Side-chain preferences of a minibinder against tip attachment protein J

The surface that the binder covers is a set of strands, with adjoining loops and a short stretch of helix, on a protein from Enterobacteriaceae that contains the C-terminal receptor binding domain of tip attachment protein J. Aliphatic side chains and prolines lie there alongside serines, threonines and a few charged groups.

The target sequence is: MSGNVNANSGTLNNVTINQNCRILGKLSANQIEGDIVKTVGKAFPRNGSYASGTITVTVYDDQAFDRQIVVPPVLFRGGKHENFNSNNQQSYWYSTCKLQVLKNGQEIFQQPATDVSRVFSSVIDMPAGHGHVTLTFNVSSYGANNWTPTTSISDLLVVVMKKSTAGISIS

The starting design, a helical minibinder of 84 residues, is: SAAEDLIRTYVSGSNFLASRMSREDRRVVLEVAVRATREEARQAAGSREELRRLFEIAREQLSAFERRRDFVIPGKELLSDLDN

Folding the sequences together gives this model.
């Protein structure tokens, strides 16, 4: 059969589109295979009771379409130790957890966290043909006074998604 | 409270991302969210009652996602800390 099909609504099953397909409206991300490319998860390295080390994530420029690199929220904070002075007055010592994030060697985030959690999250555009993206997540921890530091940082997740005009964005 | 808002926002965001993923990837995202939420609640809560409240907030957010899927991770694992 040759010709145009013009319909206001309908359901198609077992259809093959051999050539180009132009969609002027929206497609749901749940219906598009390959639009969500990869999810990578990893715990931050630890030295005993505190986070210390590096995670490096490289997204290779190996696709013909633009992508977004989504880093879901990473929560990090220092630990708390309760003390009492000679007058039996309560005090707290806090350790520190510091997160530094580099994009292709350039710092895009650096903050220490002590008694209040801090959050890092990001959406990084990755246009096709503009080179790979390397994210470096450096975590360090240090204590207060003579107390052995305890710190926390949530596992890193990185989600690479196709950057689409079809109605999904993450911000 | 600030801890309640942070947990609610974090879990909601994790559920949103998870809904766009394969079943295997969803499990990874939600397991990370459970662990992060347990640690935040432990550090932020000043009492057992506050801890319980923070866990119930997290559980409610995660349960809304679970009802739409054949996937159950977080409720009992989250609440086990209240028994200790």
């Amino acid at each position: 059969m040759s010709g145009n099909v013009n319909a206001n609504s309908g359901t198609l099953n077992n259809v093959t589109i051999n050539q180009n397909c132009r969609i002027l409206g929206k497609l749901s991300a749940n219906q598009i295979e390959g639009d969500i490319v990869k999810t990578v998860g990893k715990a931050f390295p630890r030295n005993g009771s505190y986070a210390s080390g590096t995670i490096t994530v490289t997204v290779y420029d190996d696709q013909a379409f633009d992508r977004q690199i989504v880093v879901p929220p990473v929560l990090f904070r220092g630990g708390k130790h309760e003390n009492f002075n000679s007058n039996n007055q309560q005090s707290y010592w806090y350790s520190t957890c510091k997160l530094q994030v580099l994009k292709n060697g350039q710092e895009i985030f650096q903050q220490p966290a002590t008694d209040v959690s801090r959050v890092f999250s990001s959406v990084i555009d990755m246009p096709a043909g503009h080179g790979h993206v390397t994210l470096t997540f450096n975590v360090s921890s240090y204590g207060a006074n003579n107390w052995t530091p305890t710190t926390s940082i949530s596992d890193l997740l990185v989600v690479v998604m196709k950057k689409s005009t079809a109605g999904i964005s993450i911000s | 409270s600030a801890a309640e808002d942070l947990i609610r926002t974090y879990v909601s965001g994790s559920n949103f991302l998870a809904s766009r993923m394969s079943r295997e990837d969803r499990r990874v995202v939600l397991e990370v969210a459970v662990r992060a939420t347990r640690e935040e609640a432990r550090q932020a809560a000043g009492s057992r009652e506050e801890l319980r409240r923070l866990f119930e907030i997290a559980r409610e957010q995660l349960s809304a996602f679970e009802r739409r899927r054949d996937f159950v991770i977080p409720g009992k694992e989250l609440l086990s800390d209240l028994d200790n």

Every structure and every change in binding described here is a computational prediction, and none has been measured. Each candidate is made from the running best, which at first is the starting design. That design cannot be placed on the target with confidence.

The outcome of Asp25 to Phe and Val32 to Asn, both in the binder's second helix, is a predicted loss of binding to the target. This candidate has no reliable placement either, so contacts cannot explain the result, and the starting design is kept.

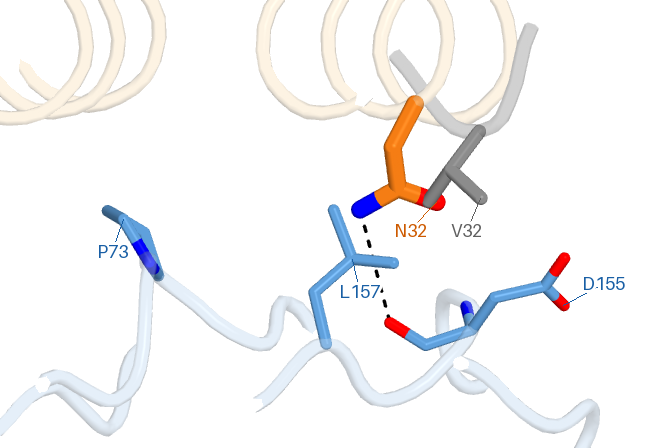
Binder Val32 to Asn is shown with target Pro73, Asp155 and Leu157, the old side chain in gray, the new one in orange and the target's residues in blue. Dashes in these pictures mark polar contacts in a single prediction; the discussion ignores those that don't recur across predictions.

The variant with Tyr10 to Phe in the first helix and Met21 to Tyr in the following loop, modelled in complex with the target, is seemingly a weaker binder. One position loses a hydroxyl and the other gains a phenolic ring, but the placement is too uncertain to say what either touches.

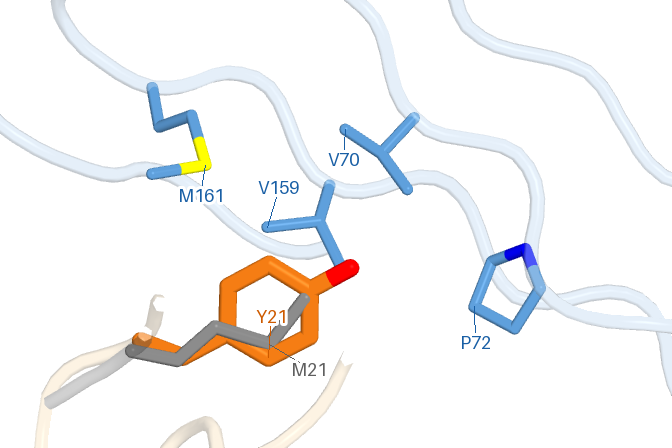
Binder Met21 to Tyr is shown with target Val70, Pro72, Val159 and Met161, the old binder laid onto the new pose.

Were the binder to take on Tyr10 to Phe with Val29 to Asn, the expected result would be a loss of binding. Asparagine generally suits helices poorly and might unsettle the second helix, although no dependable contacts are available to explain the loss.

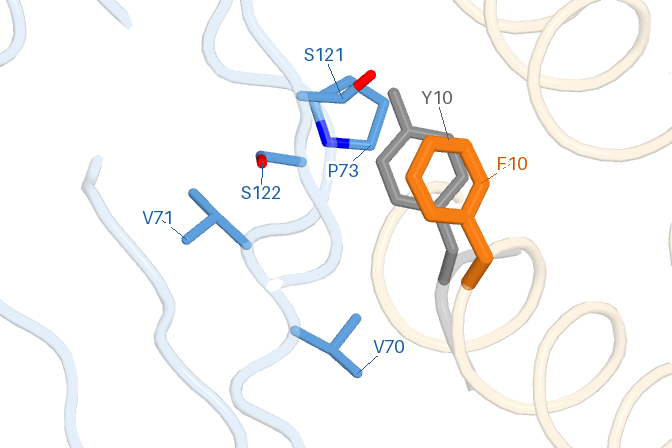
Binder Tyr10 to Phe is shown with target Val70, Val71, Pro73, Ser121 and Ser122, the old binder superposed on the new pose.

The outcome of Tyr10 to Phe and Arg20 to Val, both in the first helix, is a predicted loss of binding, again without a settled pose. Phe10 has now fared poorly with three different partners, which casts suspicion on it without isolating its effect. The starting design remains the running best.

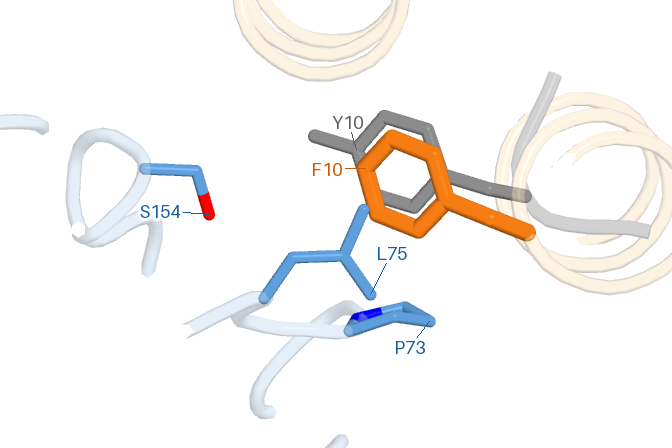
Binder Tyr10 to Phe is shown with target Pro73, Leu75 and Ser154.

The variant with Leu6 to Val in the first helix and Arg69 to Phe in the third, modelled with the target, is seemingly a far stronger binder. It adopts a definite pose, in which Val6 grazes target Leu75, Val116 and Ser117 while Phe69 has no lasting partner on the target. Such light contacts do not explain so large a gain, and neither substitution can be credited alone. Both pass into the new running best.

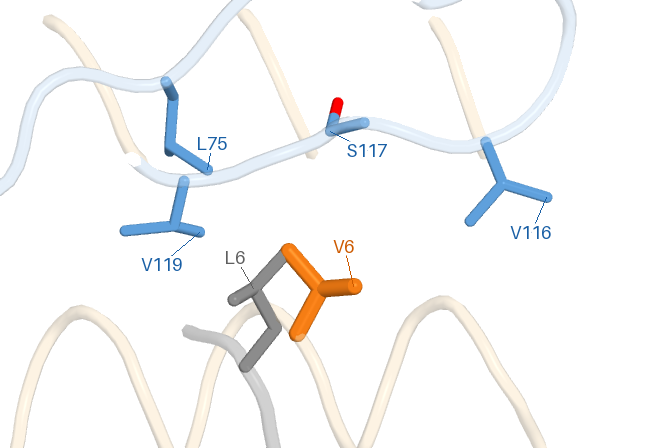
Binder Leu6 to Val is shown with target Leu75, Val116, Ser117 and Val119.

Were the binder to take on Met21 to Ser in the loop and Gln43 to Met in the second helix, the predicted result would be an improvement in binding. Gln43 lies against target Arg77 and hydrogen bonds to Ser152. Met43 gives up that bond but spreads across Arg77, Thr150, Thr151 and Ser152, plausibly because a flexible nonpolar chain fits the carbon-bearing parts of these polar residues. Ser21 loses the contact that methionine makes with target Val159. Elsewhere, binder Leu17 leaves target Val70, and binder Asp25 settles against target Thr39 and hydrogen bonds to its backbone. The gain could arise at either end of the second helix, and both substitutions are carried forward.

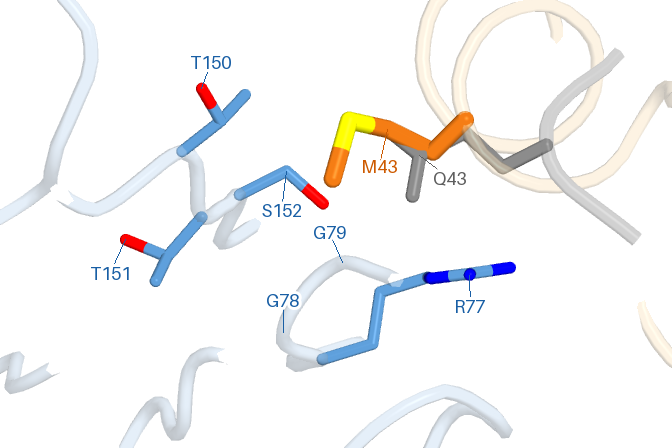
Binder Gln43 to Met is shown with target Arg77, Gly78, Gly79, Thr150, Thr151 and Ser152.

The outcome of Phe16 to Ile and Asp25 to Trp is a large predicted loss of binding. Position 16, in the first helix, makes no persistent contact with the target in either form. Trp25 still rests on target Thr39 but lacks the backbone hydrogen bond. A carboxylate can accept a bond from a backbone amide as an indole cannot, which may account for the loss, though Ile16 could also disturb the binder's own packing.

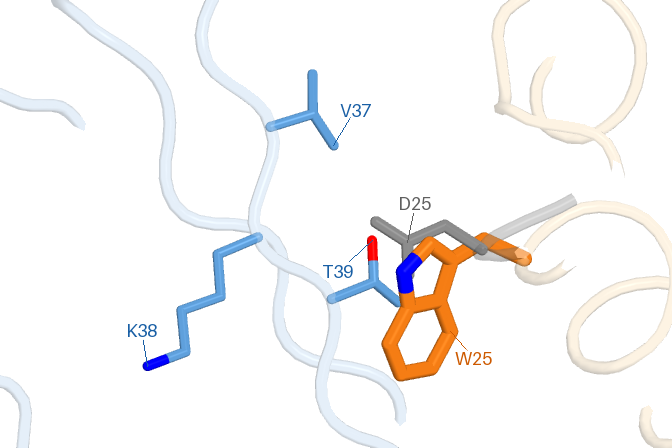
Binder Asp25 to Trp is shown with target Val37, Lys38 and Thr39.

The variant with Glu39 to Lys and Ala44 to Gln, both in the second helix, appears to be a much weaker binder when modelled. In the running best, Glu39 leans on target Ser152 and Ala44 just reaches target Arg77, whereas the candidate has no trustworthy pose. Reversing a charge near that arginine may be repulsive, and a longer side chain at position 44 may crowd it.

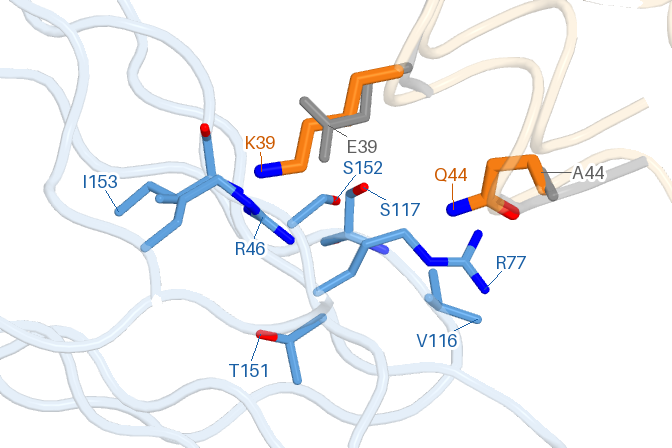
Binder Glu39 to Lys and Ala44 to Gln are shown with target Arg46, Arg77, Ser117 and Ser152, the variant laid onto the earlier design's pose.

Were the binder to take on Tyr10 to Thr and Arg20 to Pro, the expected result would be a large loss of binding. Tyr10 covers target Pro73 and Leu75, nonpolar partners well suited to an aromatic ring, and threonine is probably too short to replace it. Arg20 has no regular target contact, but proline there could distort the first helix. Either effect might explain why the candidate's placement becomes uncertain.

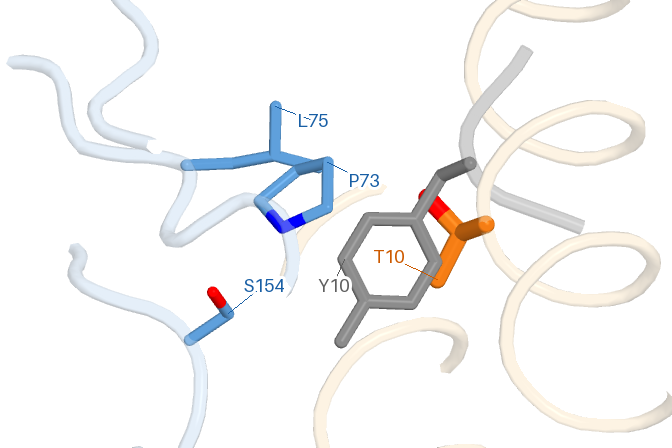
Binder Tyr10 to Thr is shown with target Pro73, Leu75 and Ser154.

The outcome of Val32 to His and Met43 to Gln is a steep fall in predicted binding. Val32 sits against target Asp155 and Leu157, where a larger, more polar histidine may fit badly, and Met43 lies over Arg77 and the loop around Thr151. The candidate loses its defined pose. Since an earlier running best holds a pose with Gln43, that reversal may not be the whole cause.

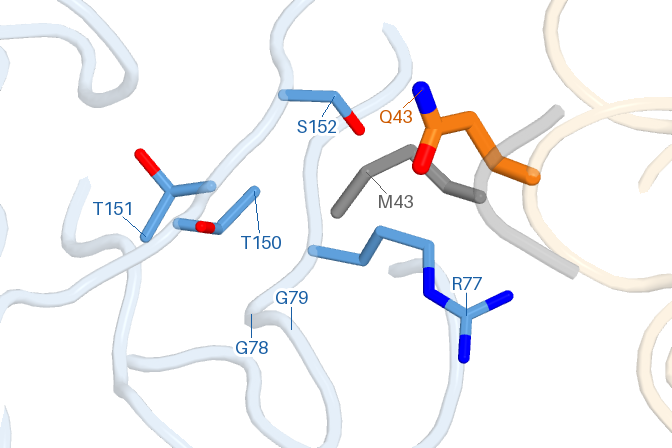
Binder Met43 to Gln is shown with target Arg77, Gly78, Gly79, Thr150, Thr151 and Ser152.

The variant with Glu40 to Ser and Met43 to Gln, modelled in complex with the target, is seemingly a far weaker binder. Glu40, in the second helix, hydrogen bonds to target Ser117, a distance that the shorter serine may be unable to span. With Met43 replaced as well, adjacent helical turns change together, and no reliable placement survives.

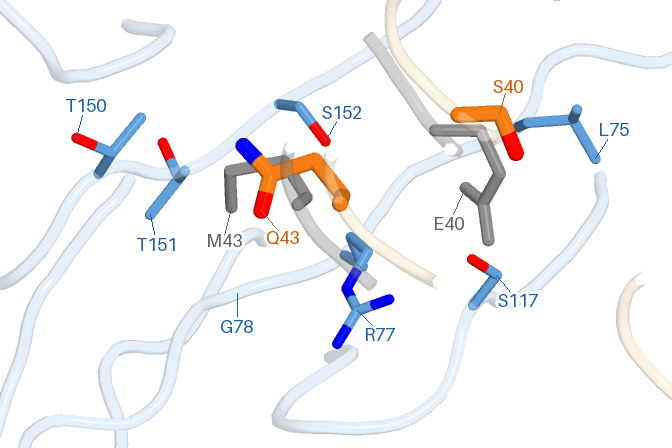
Binder Met43 to Gln and Glu40 to Ser are shown with target Arg77, Ser117, Thr150, Thr151 and Ser152.

Were the binder to take on Glu39 to Leu and Ala44 to Lys, the computed result would be a large loss of binding. The candidate, which cannot be confidently placed, removes the acid beside target Ser152 and puts a positive charge at the position bordering target Arg77. Both candidates altering this pair make the region more positive and enlarge residue 44, so charge and crowding each remain possible causes.

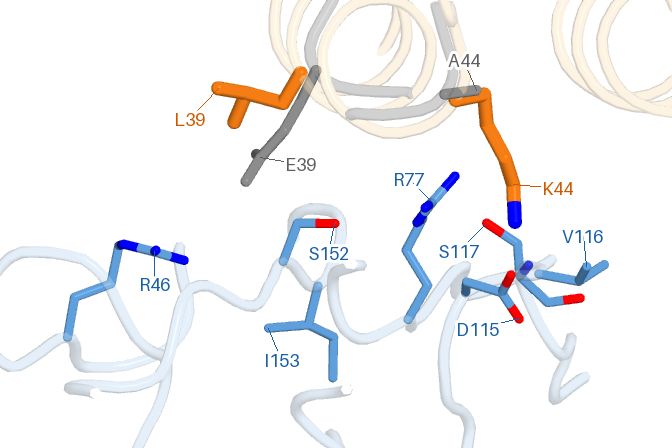
Binder Glu39 to Leu and Ala44 to Lys are shown with target Arg46, Arg77, Asp115, Ser117 and Ser152, the variant superposed on the earlier design's pose.

The outcome of Thr9 to Phe in the first helix and Ala36 to Asn in the second is a large predicted loss of binding. Phe9 reaches target Pro73, whereas Thr9 has no stable partner. Ala36 only brushes target Ser154, while Asn36 presses on Ser154 and Asp155 and hydrogen bonds to the latter's backbone. Binder Val29 and Arg35 gain contact with target Thr39 and Asp155 respectively, and binder Glu39 bonds to Ser152. However, binder Tyr10 leaves target Pro73, Glu40 loses its bond to target Ser117, and Met43 leaves target Thr150. The new contacts appear to displace more valuable ones, and the running best is unchanged.

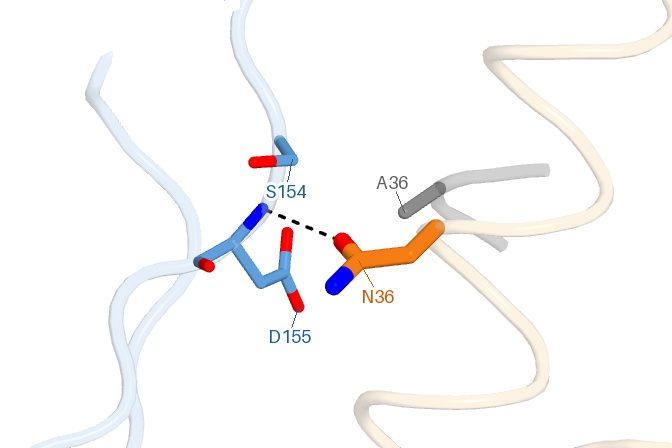
Binder Ala36 to Asn is shown with target Ser154 and Asp155.

The variant with Val6 to Leu and Val28 to Ile, modelled with the target, is seemingly a stronger binder. Leu6, the original residue, rests on target Leu75 as valine does. In the second helix, Ile28 keeps valine's glancing contact with target Gly41 and Leu157 and extends it to Thr39. An extra carbon at each site may fill the interface better, although their contributions cannot be separated. Both enter the running best, and the return to leucine suggests that Val6 is not essential to the earlier large gain.

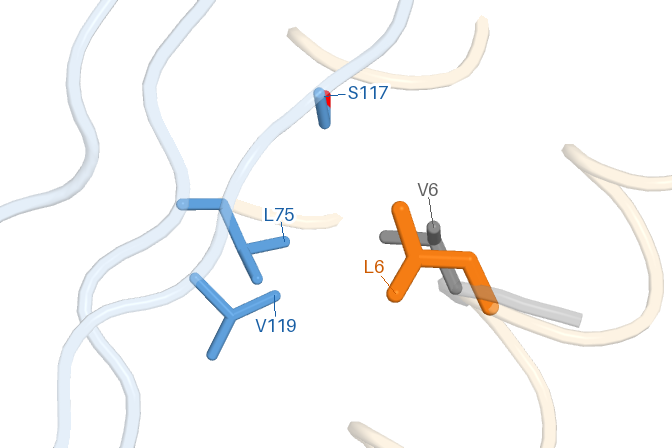
Binder Val6 to Leu is shown with target Leu75, Ser117 and Val119.

Were the binder to take on Ser21 to Met and Asp25 to Phe, the predicted result would be a severe loss of binding. Met21 regains target Val159 as binder Leu17 loses it, and binder Val29 meets target Leu157. Phe25 stays against target Thr39 but has no side-chain group to bond to its backbone. As with tryptophan, nonpolar contact seems a poor exchange for that bond.

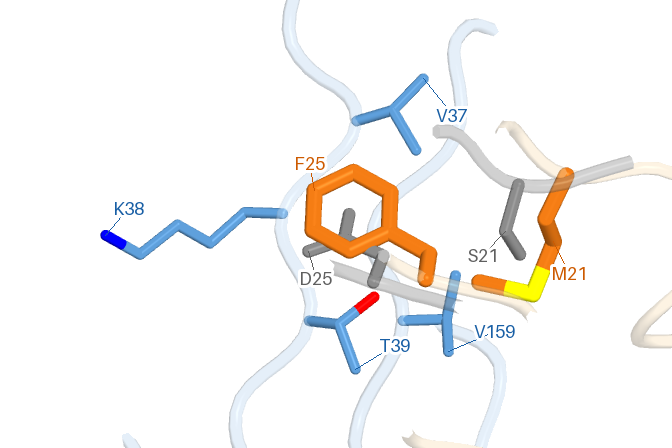
Binder Asp25 to Phe and Ser21 to Met are shown with target Val37, Lys38, Thr39 and Val159.

The outcome of Asp25 to Phe and Val32 to Asn, now made on the current running best, is a large predicted loss of binding. The binder shifts on the target, with Phe25 lying on Val159 in place of aspartate's hold on Thr39. Asn32 keeps target Leu157 but not Asp155, and binder Leu17 parts from Val159. The movement suggests that Asp25, Val32 or both help keep the second helix in register.

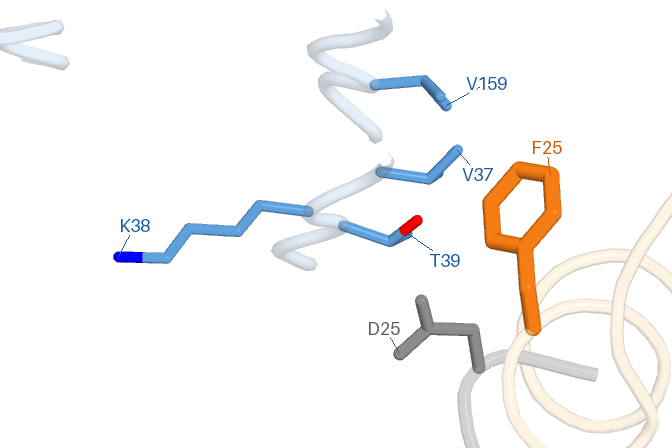
Binder Asp25 to Phe is shown with target Val37, Lys38, Thr39 and Val159.

The variant with Asp25 to Phe and Glu31 to Lys, modelled in the complex, is seemingly a much weaker binder. Phe25 spreads over target Lys38, Thr39 and Val159, and binder Met43 picks up target Ser152, yet the backbone bond to Thr39 is gone. Position 31, in the second helix, engages the target consistently in neither form. The missing bond is therefore the likelier cause, though the charge reversal may contribute.

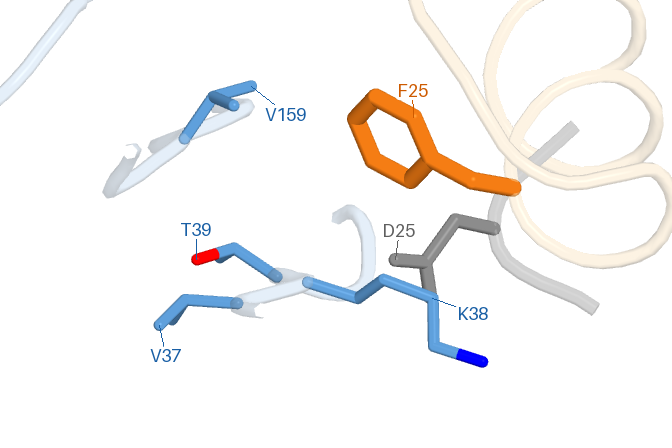
Binder Asp25 to Phe is drawn beside target Val37, Lys38, Thr39 and Val159.

Were the binder to take on Asp25 to Phe and Met43 to Gln, the expected result would be a large loss of binding. In the running best, Asp25 bonds to target Thr39, while Met43 forms a backbone hydrogen bond with target Arg77 and lies across Arg77, Thr150 and Thr151. The candidate has no dependable pose, perhaps because both ends of the second helix are loosened at once, and it is set aside.

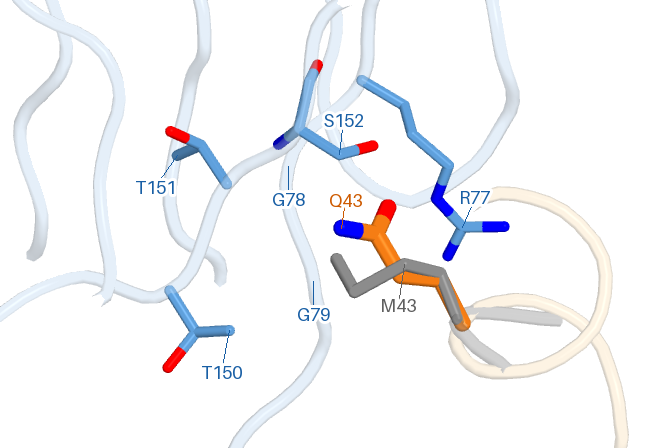
Binder Met43 to Gln is shown with target Arg77, Gly78, Gly79, Thr150, Thr151 and Ser152, the variant laid onto the earlier design's pose.

The best design overall is the candidate that introduces Val6 to Leu and Val28 to Ile. It differs from the start by Met21 to Ser, Val28 to Ile, Gln43 to Met and Arg69 to Phe, and is predicted to bind far better, with a confidently modelled interface.

Its sequence is: SAAEDLIRTYVSGSNFLASRSSREDRRIVLEVAVRATREEARMAAGSREELRRLFEIAREQLSAFERRFDFVIPGKELLSDLDN

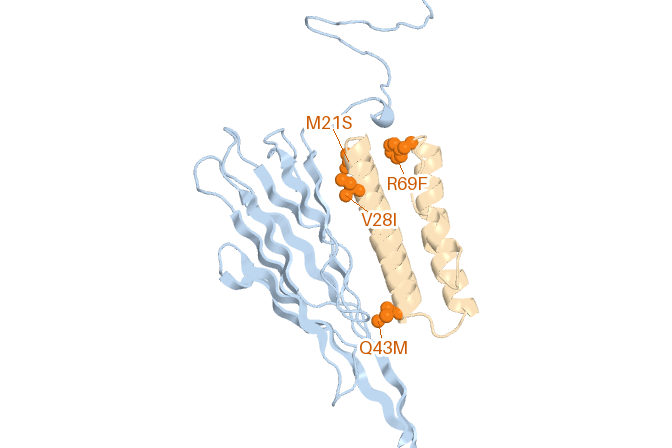
The whole final complex is shown with the target in pale blue, the binder in pale orange and the side chains that differ from the start as orange spheres.

The predictions favor a binder whose second helix carries most of the interface. They favor a small hydrogen-bond acceptor, Asp25, at the backbone of target Thr39, compact aliphatic residues, Ile28 and Val32, near target Leu157, and a flexible nonpolar Met43 across target Arg77, Thr150 and Thr151. Charges are complementary in the final model: binder Arg35 forms a salt bridge with target Asp155, and binder Glu40 forms one with target Arg77 while bonding to Ser117. The first helix supplies aliphatic and aromatic packing, with Leu6 on target Leu75, Tyr10 on Pro73 and Leu75, and Leu17 on Pro72 and Val159. From the third helix, Phe69 now rests on target Asn30.

Because the substitutions come in pairs, preferences at single positions remain inferences. Within that limit, the predictions disfavor aromatic residues at binder position 25, polar replacements at 32 and 43, shorter side chains at 10 and 40, proline in the first helix, and removal of the acid at 39 together with added bulk at 44. They also disfavor enlarging positions 9 and 36 together, where new contacts come at the expense of those the binder already makes.